The binder in this study covered a patch of BrxF, a P-loop-containing protein of the clostridial BREX-3 system, made up of short helical stretches and neighbouring loops. Exposed leucine, isoleucine and phenylalanine side chains lay among basic residues on one side, and a loop rich in acidic residues bordered the other. All structures and binding effects described here were computed, and none was measured.

The target sequence, possibly one domain of the protein, was: MKEKVMGATFKFSSMNKVEIEKLMKPLILCVRQDKITSYISEYNVLSVNGLLSKNLLRYEFDKRSIFITDEFNKIIDNINDPILIKDFEILFDPAFQLDVLKLFIMANRKKRVTVLWCGKYKNGRLIFAEPEYEDYKSYNISDYDISCIV

The starting binder, a nanobody of 123 residues, was: QVQLVESGGGLVQAGGSLRLSCTASGRTFRIKEMAWFRQAPGKERDRVSAILSIGNSTWYHDSVKGRFTISRDNAKNTVYLQMNSLKPEDTAVYYCAAPSGRRRKSDGGPLYWGQGTQVTVSS

The predicted pose of the binder on its target:
């Protein structure tokens, strides 16, 4: 993926629903769930870990990286938009070698996608796990076509 | 390094039950998958059951579905295989395995194995 860099961060407390809906998609929400309950009540919730793990366990360990993107896309295809993606820690398995934000960007080209980030936001970066763990990731928001709400 | 230790094997009559345990020590895996394999004399090692903590999912080979149950105790870092309605064809060395979360660029990464526990089912 070449060179289109448009990512930006916005404060949830300084925006109303109409302003949020106008932002470049996908939205990446880094707010506690209890603060956004009314906003997310309209979404079709996709909890990824359970569905994807069930499908992936059918494959031998060494074969799963071949099929992970296809299995994720099948899950997306089976749910009506707008979609709230949550509980997706399984995607950070280092064996998959996925750019998880790019996966969400590509899903958003097919269906309207919002993501409840399962990690942390810090200093313009989306973070999963801690540096001593093998699945640690840190994404510079400005490198991706996303809107991050904090 | 991860070290896996199996226990609970033994001799049992057909129709009986055994409970295998696999305890992991060393570094904690972020992926947290553990699987049971078995190898009968002269046969290839086959995957019997697996449990993936993320998503809380289990898998069973068709030959053991309904008879075997995999479970885990996170506090003890232990995975169990409850084997019921045992048959002579279940006779094998049973191994627990965990995939490494660390991957080399050109390789799939190592799968850690226990030393195995013998299960013998007599008719």
């Amino acid at each position: 993926m070449k060179e289109k860099v448009m990512g930006a961060t916005f404060k949830f407390s300084s925006m109303n629903k109409v302003e949020i809906e106008k932002l470049m998609k996908p939205l990446i929400l880094c707010v506690r769930q209890d603060k956004i309950t009314s906003y997310i009540s309209e979404y079709n919730v996709l909890s990824v870990n359970g569905l994807l793990s069930k499908n992936l366990l059918r494959y031998e360990f060494d074969k799963r990286s071949i099929f992970i993107t296809d299995e994720f896309n099948k899950i997306i295809d089976n749910i009506n938009d707008p979609i709230l993606i949550k509980d997706f820690e399984i995607l950070f398995d280092p064996a998959f070698q996925l750019d998880v934000l790019k996966l969400f960007i590509m899903a958003n080209r097919k269906k309207r996608v919002t993501v409840l980030w399962c990690g942390k936001y810090k200093n313009g970066r989306l973070i999963f796990a801690e540096p001593e763990y093998e699945d640690y990731k840190s994404y510079n928001i400005s490198d991706y076509d996303i809107s991050c709400i904090v | 390094q991860v070290q896996l230790v199996e226990s609970g094997g033994g001799l049992v009559q057909a129709g009986g039950s055994l409970r295998l345990s696999c305890t992991a020590s060393g570094r904690t895996f972020r992926i947290k998958e553990m699987a049971w394999f078995r190898q009968a004399p002269g046969k290839e090692r086959d995957r019997v059951s697996a449990i993936l903590s993320i998503g809380n999912s289990t898998w069973y080979h068709d030959s053991v579905k309904g008879r075997f149950t995999i479970s885990r105790d996170n506090a003890k870092n232990t995975v169990y295989l409850q084997m019921n309605s045992l048959k002579p064809e279940d006779t094998a060395v049973y191994y627990c395995a965990a995939p490494s979360g660390r991957r080399r660029k050109s390789d799939g990464g190592p799968l850690y194995w226990g030393q195995g526990t013998q299960v013998t089912v007599s008719s």

Numbering runs sequentially along each chain and follows no antibody scheme. At the start, the binder's E33, F37, P99 and L111 surrounded the target's F61, and E33 also formed a salt bridge with the target's R64. In CDR2, the binder's L52, I54, S57 and W59 lay along the target from N49 to R58, with I54 also reaching E89 and I90. The binder's R30 and G101 met the target's acidic loop at Y133 and E134. Each variant was built on the current lead, initially this starting design, and compared with it.

The first variant, E33->L/G101->W, underperformed severely in silico. The CDR1 swap removed the charge that had paired with the target's R64, and the CDR3 swap put a large ring on a glycine whose backbone had hydrogen-bonded to the target's E134. The variant could not be placed reliably on the target, so its contacts were unknown and either swap could have been responsible.

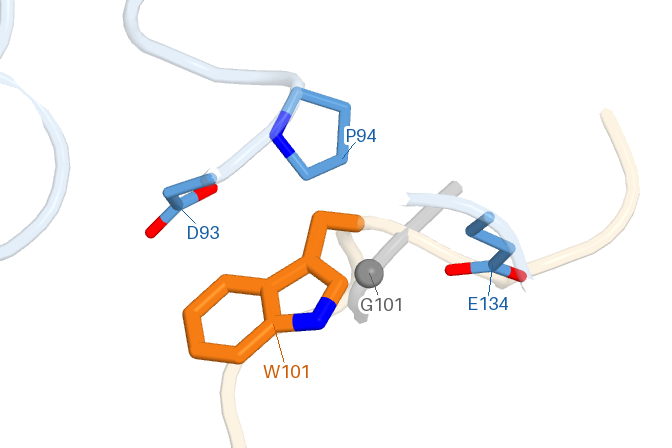
G101->W is laid onto the earlier pose near target D93, P94 and E134, with the old side chain gray, the new one orange and target residues blue, as in all close-ups. Each close-up shows one of several predicted models, with close polar atoms joined by dashes; the discussion ignores those that don't recur across predictions.

R30->Y/R102->V was predicted to be harmful. In CDR1, Y30 kept the arginine's contact with the target's Y133 and also reached D135. In CDR3, V102 only grazed the target's E134, as R102 had. These contacts did not explain the decline, although removing two positive charges beside an acidic loop may have weakened a longer-range attraction.

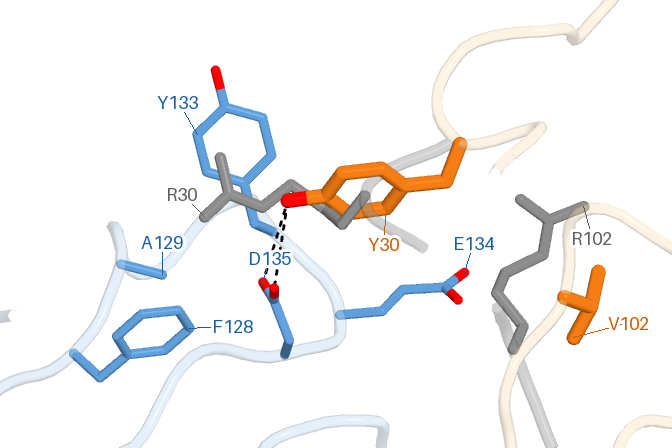
R30->Y/R102->V is shown with target F128, A129, Y133, E134 and D135.

With S57->N/R102->K, the predicted harm was large. The small S57 in CDR2 had nestled against the target's S53, hydrogen-bonding to it and to the backbone of K54. Lysine preserved the charge at the binder's position 102, which had made little contact. No dependable complex emerged, and the disturbed serine seemed the likelier cause, though it was not tested alone.

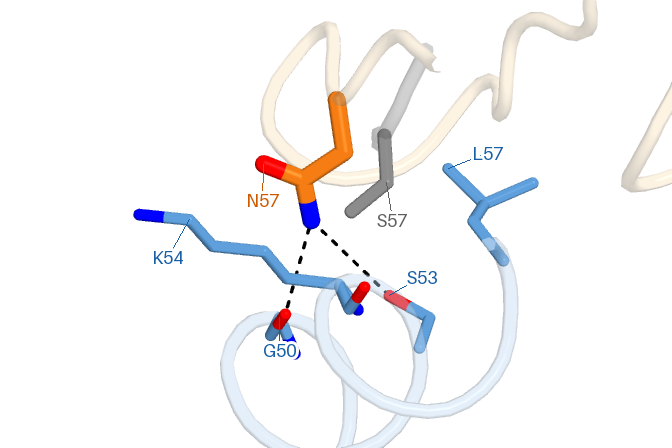
S57->N is shown beside target G50, S53, K54 and L57.

E33->D/I54->D also fell far short of the current lead in silico, leaving the binding geometry uncertain. Aspartate kept the charge of E33 but shortened its reach toward the target's R64. The binder's I54 had rested against the target's N49, E89 and I90, so an acid there would have traded a hydrophobic contact for possible repulsion from E89.

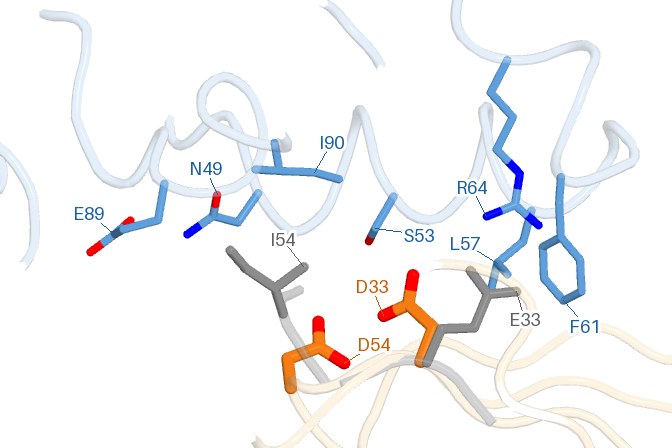
E33->D/I54->D is laid onto the earlier pose among target N49, S53, L57, F61, R64, E89 and I90.

The pair E33->M/G55->S was predicted to be very harmful. Methionine could in principle have lain against the target's F61, but it offered R64 no counter-charge. G55 in CDR2 had only skimmed the target's N49, G50 and S53, although a glycine can matter for the shape of a turn. Without a credible model of the complex, these possibilities could not be separated.

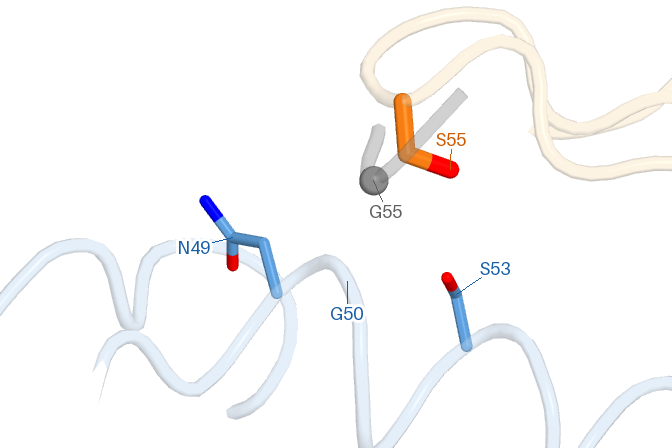
G55->S is laid onto the earlier pose next to target N49, G50 and S53.

E33->L/G101->Y underperformed by a wide margin in silico and gave no trustworthy placement. It again put at risk the binder's salt bridge to the target's R64 and its backbone hydrogen bond to E134. Every replacement of E33 had now accompanied a large decline, which suggested that both the length and the charge of glutamate mattered, though a second swap had always been present.

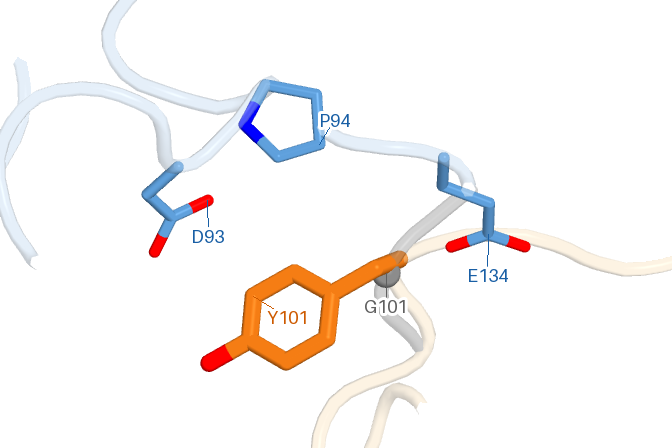
G101->Y is laid onto the earlier pose near target D93, P94 and E134.

For W59->R/G101->K, the prediction was again severe harm. W59 in CDR2 had spread its ring over the target's L57 and R58, and arginine would have given up that flat surface while bringing a like charge toward R58. Any attraction between the new K101 and the target's E134 remained speculation, because the binder found no well-defined position.

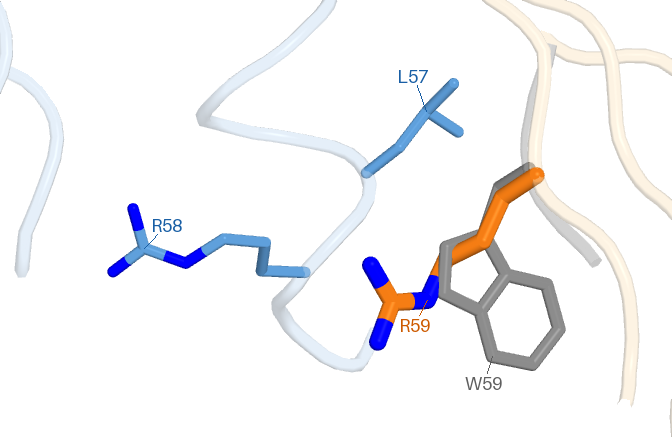
W59->R is shown with target L57 and R58.

S57->H/R103->I underperformed the current lead in silico. H57 leaned on the target's K54 but lost both of the serine's hydrogen bonds. In CDR3, I103 reached the target's P94, where R103 had made no consistent contact. Elsewhere, the binder's E33 gained contact with the target's L57, while I54 left N49, E89 and I90. The new nonpolar contacts apparently did not make up for what the swaps had cost.

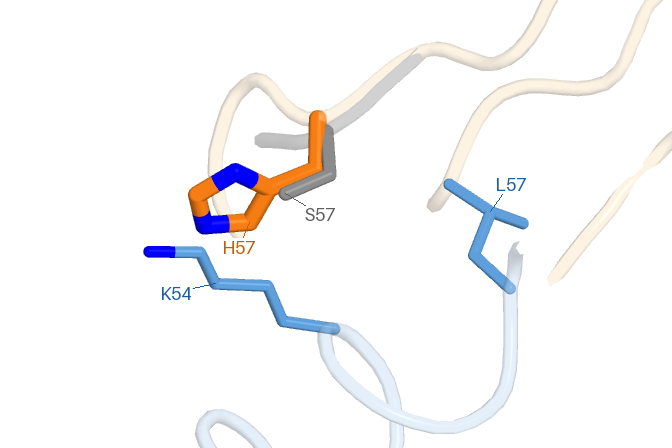
S57->H is shown with target K54 and L57, with the old binder laid onto the new pose.

S57->L/W59->Y was predicted to do great harm. Leucine could not reproduce the serine's side-chain hydrogen bonding at the target's S53, and tyrosine offered a smaller ring to L57 and R58. The modelled complex was too uncertain to show which of these neighbouring CDR2 swaps mattered more.

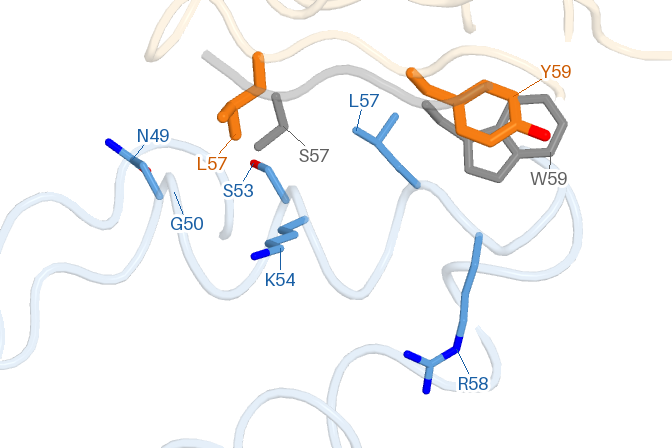
S57->L/W59->Y is shown along target N49, G50, S53, K54, L57 and R58.

I54->L/S57->R underperformed heavily in silico, with no convincing fit. Leucine altered the branching of the side chain that had met the target's N49, E89 and I90, and arginine brought bulk and positive charge toward the target's K54. All the replacements for S57 had been larger and had appeared in poorer variants, consistent with a tight site suited to a small polar residue.

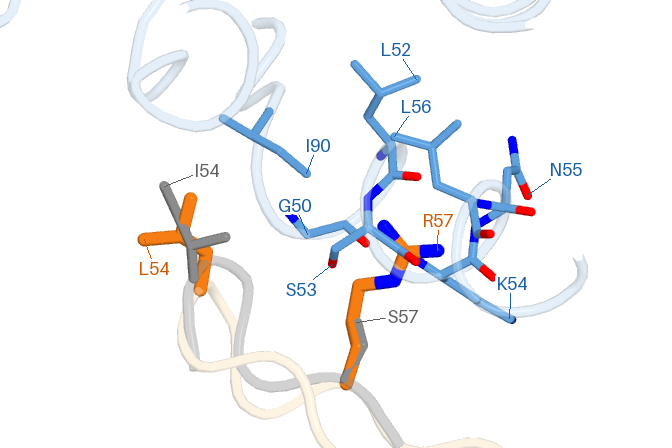
I54->L/S57->R is laid onto the earlier pose near target G50, S53, K54 and I90.

P99->L/G101->L outperformed the starting design in silico and became the current lead. L99 met the target's F61 as proline had, while L101 lost the backbone hydrogen bond to E134 and only brushed D93. The binder shifted, bringing its E33 against the target's L57 and drawing I54 away from N49, E89 and I90.

In this arrangement, CDR3 engaged the target's acidic loop closely. The binder's R102 lay against F128 and formed a salt bridge with D135, R103 formed one with E134, and K105 ran along P131 to E134. Replacing a proline and a glycine may have let CDR3 take a more complementary shape, but neither swap could be credited alone. The result also showed that position 101 could accept a side chain.

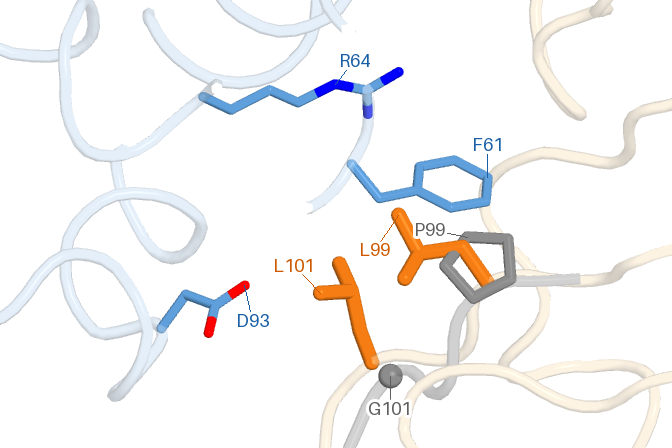
P99->L/G101->L is shown with target F61, R64 and D93, with the old binder laid onto the new pose.

Built on that lead, L101->V/R103->E was predicted to be strongly harmful. V101 touched the target's P94, but E103 lost the salt bridge, backbone hydrogen bond and close fit that R103 had with the target's E134. The binder moved again: its P110 reached the target's F61, E33 left F61, and framework residue R47 lost contact with R58 and E60. Placing an acid opposite an acidic loop was the most plausible cause.

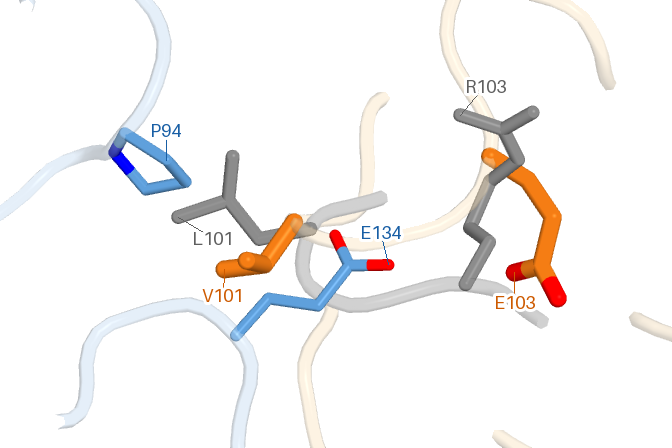
L101->V/R103->E is shown with target P94 and E134, with the old binder laid onto the new pose.

R102->L/K105->L underperformed in silico. L102 settled against the target's E134 and made a backbone hydrogen bond to it, but gave up F128 and the salt bridge with D135. L105 kept none of the lysine's contacts, including hydrogen bonds to the backbone of the target's P131 and E132. The binder's I54 returned to N49, E89 and I90, while its E33 and R47 lost some contacts. The loop appeared to prefer long basic side chains to hydrophobic ones.

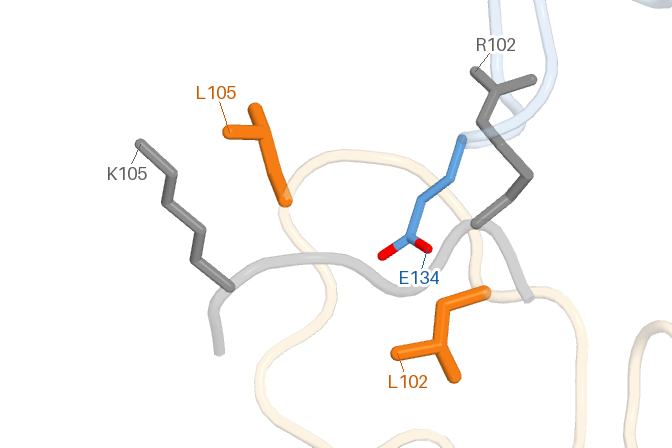
R102->L/K105->L is shown with target E134, with the old binder laid onto the new pose.

The CDR2 variant A50->Q/T58->F was predicted to be very harmful. Both original residues had only lightly touched the target's L57. F58 did no more, whereas Q50 pressed against L57 and F61. The binder shifted, so that its R30 gained the target's Y133 and I54 gained N49 and E89, but E33 left L57 and R47 lost hydrogen bonds to the backbone of R58 and Y59. Glutamine may have crowded a hydrophobic centre where alanine had left room.

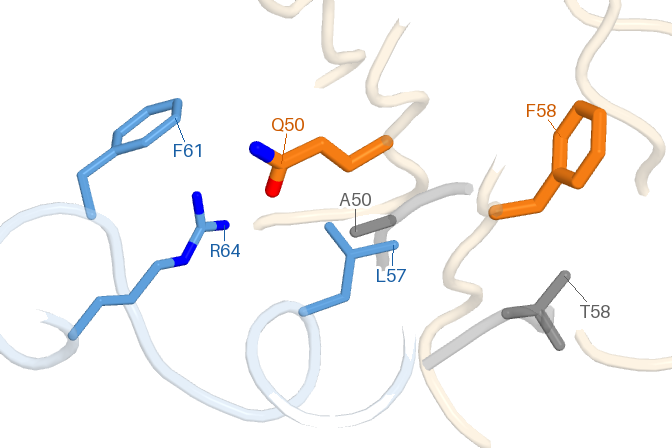
A50->Q/T58->F is shown with target L57, F61 and R64.

F29->S/K32->L, in CDR1, was predicted to be helpful and became the current lead, with L99 and L101 retained. K32 had hardly reached the target's S53, whereas L32 lay against I90, a natural partner for a hydrophobic side chain. Position 29 made no consistent contact before or after, though it could have influenced the loop's shape. The binder's R27 gained a hydrogen bond to the target's Y133, L52 reached K54 and I54 reached G50, while R47 lost R58 and E60. L32 offered the most direct explanation but was not isolated.

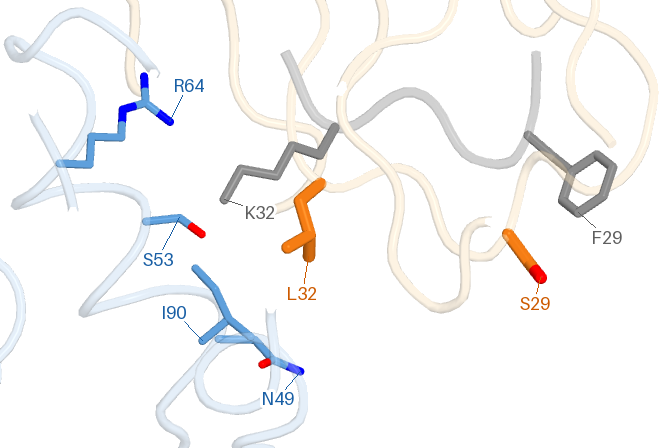
F29->S/K32->L is shown with target N49, S53, R64 and I90.

L99->M/L111->I was predicted to be harmless but brought no clear gain, so it was not kept. Both CDR3 positions still met the target's F61, suggesting that the ring tolerated several similarly sized hydrophobic partners. The binder's R103 lost its salt bridge with the target's E134 at no evident net cost, so that bridge alone was probably not essential.

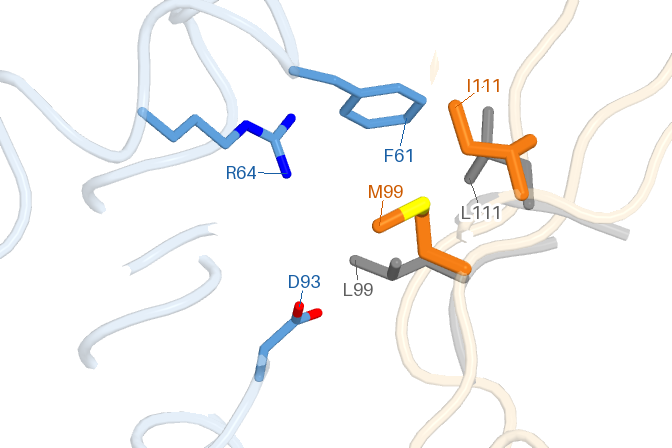
L99->M/L111->I is shown with target F61, R64 and D93.

R27->I/W59->F underperformed the current lead in silico. I27 lost the arginine's hydrogen bond to the target's Y133, and the smaller F59 covered L57 but no longer R58. The binder's L101 gained contact with the target's I90, while I54 lost G50 and R103 lost its salt bridge with E134. Either swap could have contributed, though every replacement of W59 had by then appeared in a poorer variant.

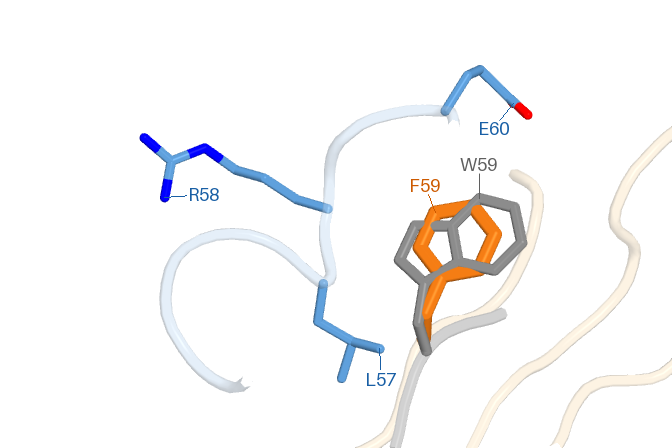
W59->F is shown with target L57, R58 and E60.

The best design overall carried F29->S/K32->L/P99->L/G101->L. It far outperformed the start in silico, and its interface was modelled with confidence.

Its sequence was: QVQLVESGGGLVQAGGSLRLSCTASGRTSRILEMAWFRQAPGKERDRVSAILSIGNSTWYHDSVKGRFTISRDNAKNTVYLQMNSLKPEDTAVYYCAALSLRRRKSDGGPLYWGQGTQVTVSS

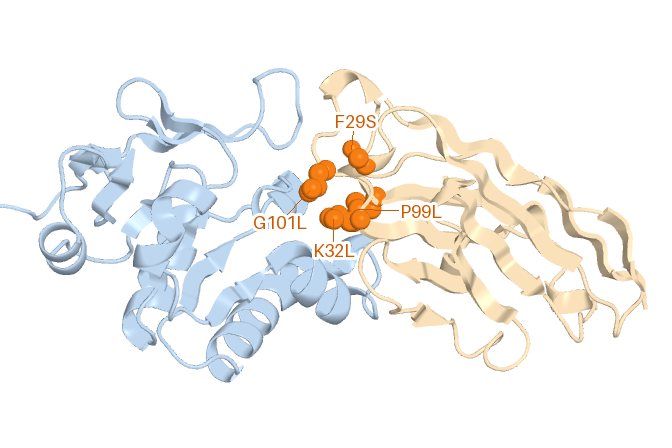
The final complex is shown with the target pale blue, the binder pale orange and the side chains that differ from the start as orange spheres.

Because all swaps came in pairs, the preferences at single positions remained inferences. The predictions favored a hydrophobic collar around the target's F61, supplied by the binder's F37, L99 and L111, with E33 alongside to pair with the target's R64. They favored L52 and the broad ring of W59 over the target's L57, with framework R47 hydrogen-bonding to the nearby backbone. Nonpolar side chains at binder positions 32, 54 and 101 suited the target's I90, its N49 and G50, and its E89, respectively.

At the target's acidic surface, the predictions favored long basic side chains. The binder's R103 paired with D93 and E134, R104 paired with E132, and R102 and K105 lined the loop with backbone hydrogen bonds, while R27 bonded to Y133. They disfavored removing or reversing those charges, replacing E33 or W59, enlarging A50 or S57, and putting an acid at position 54.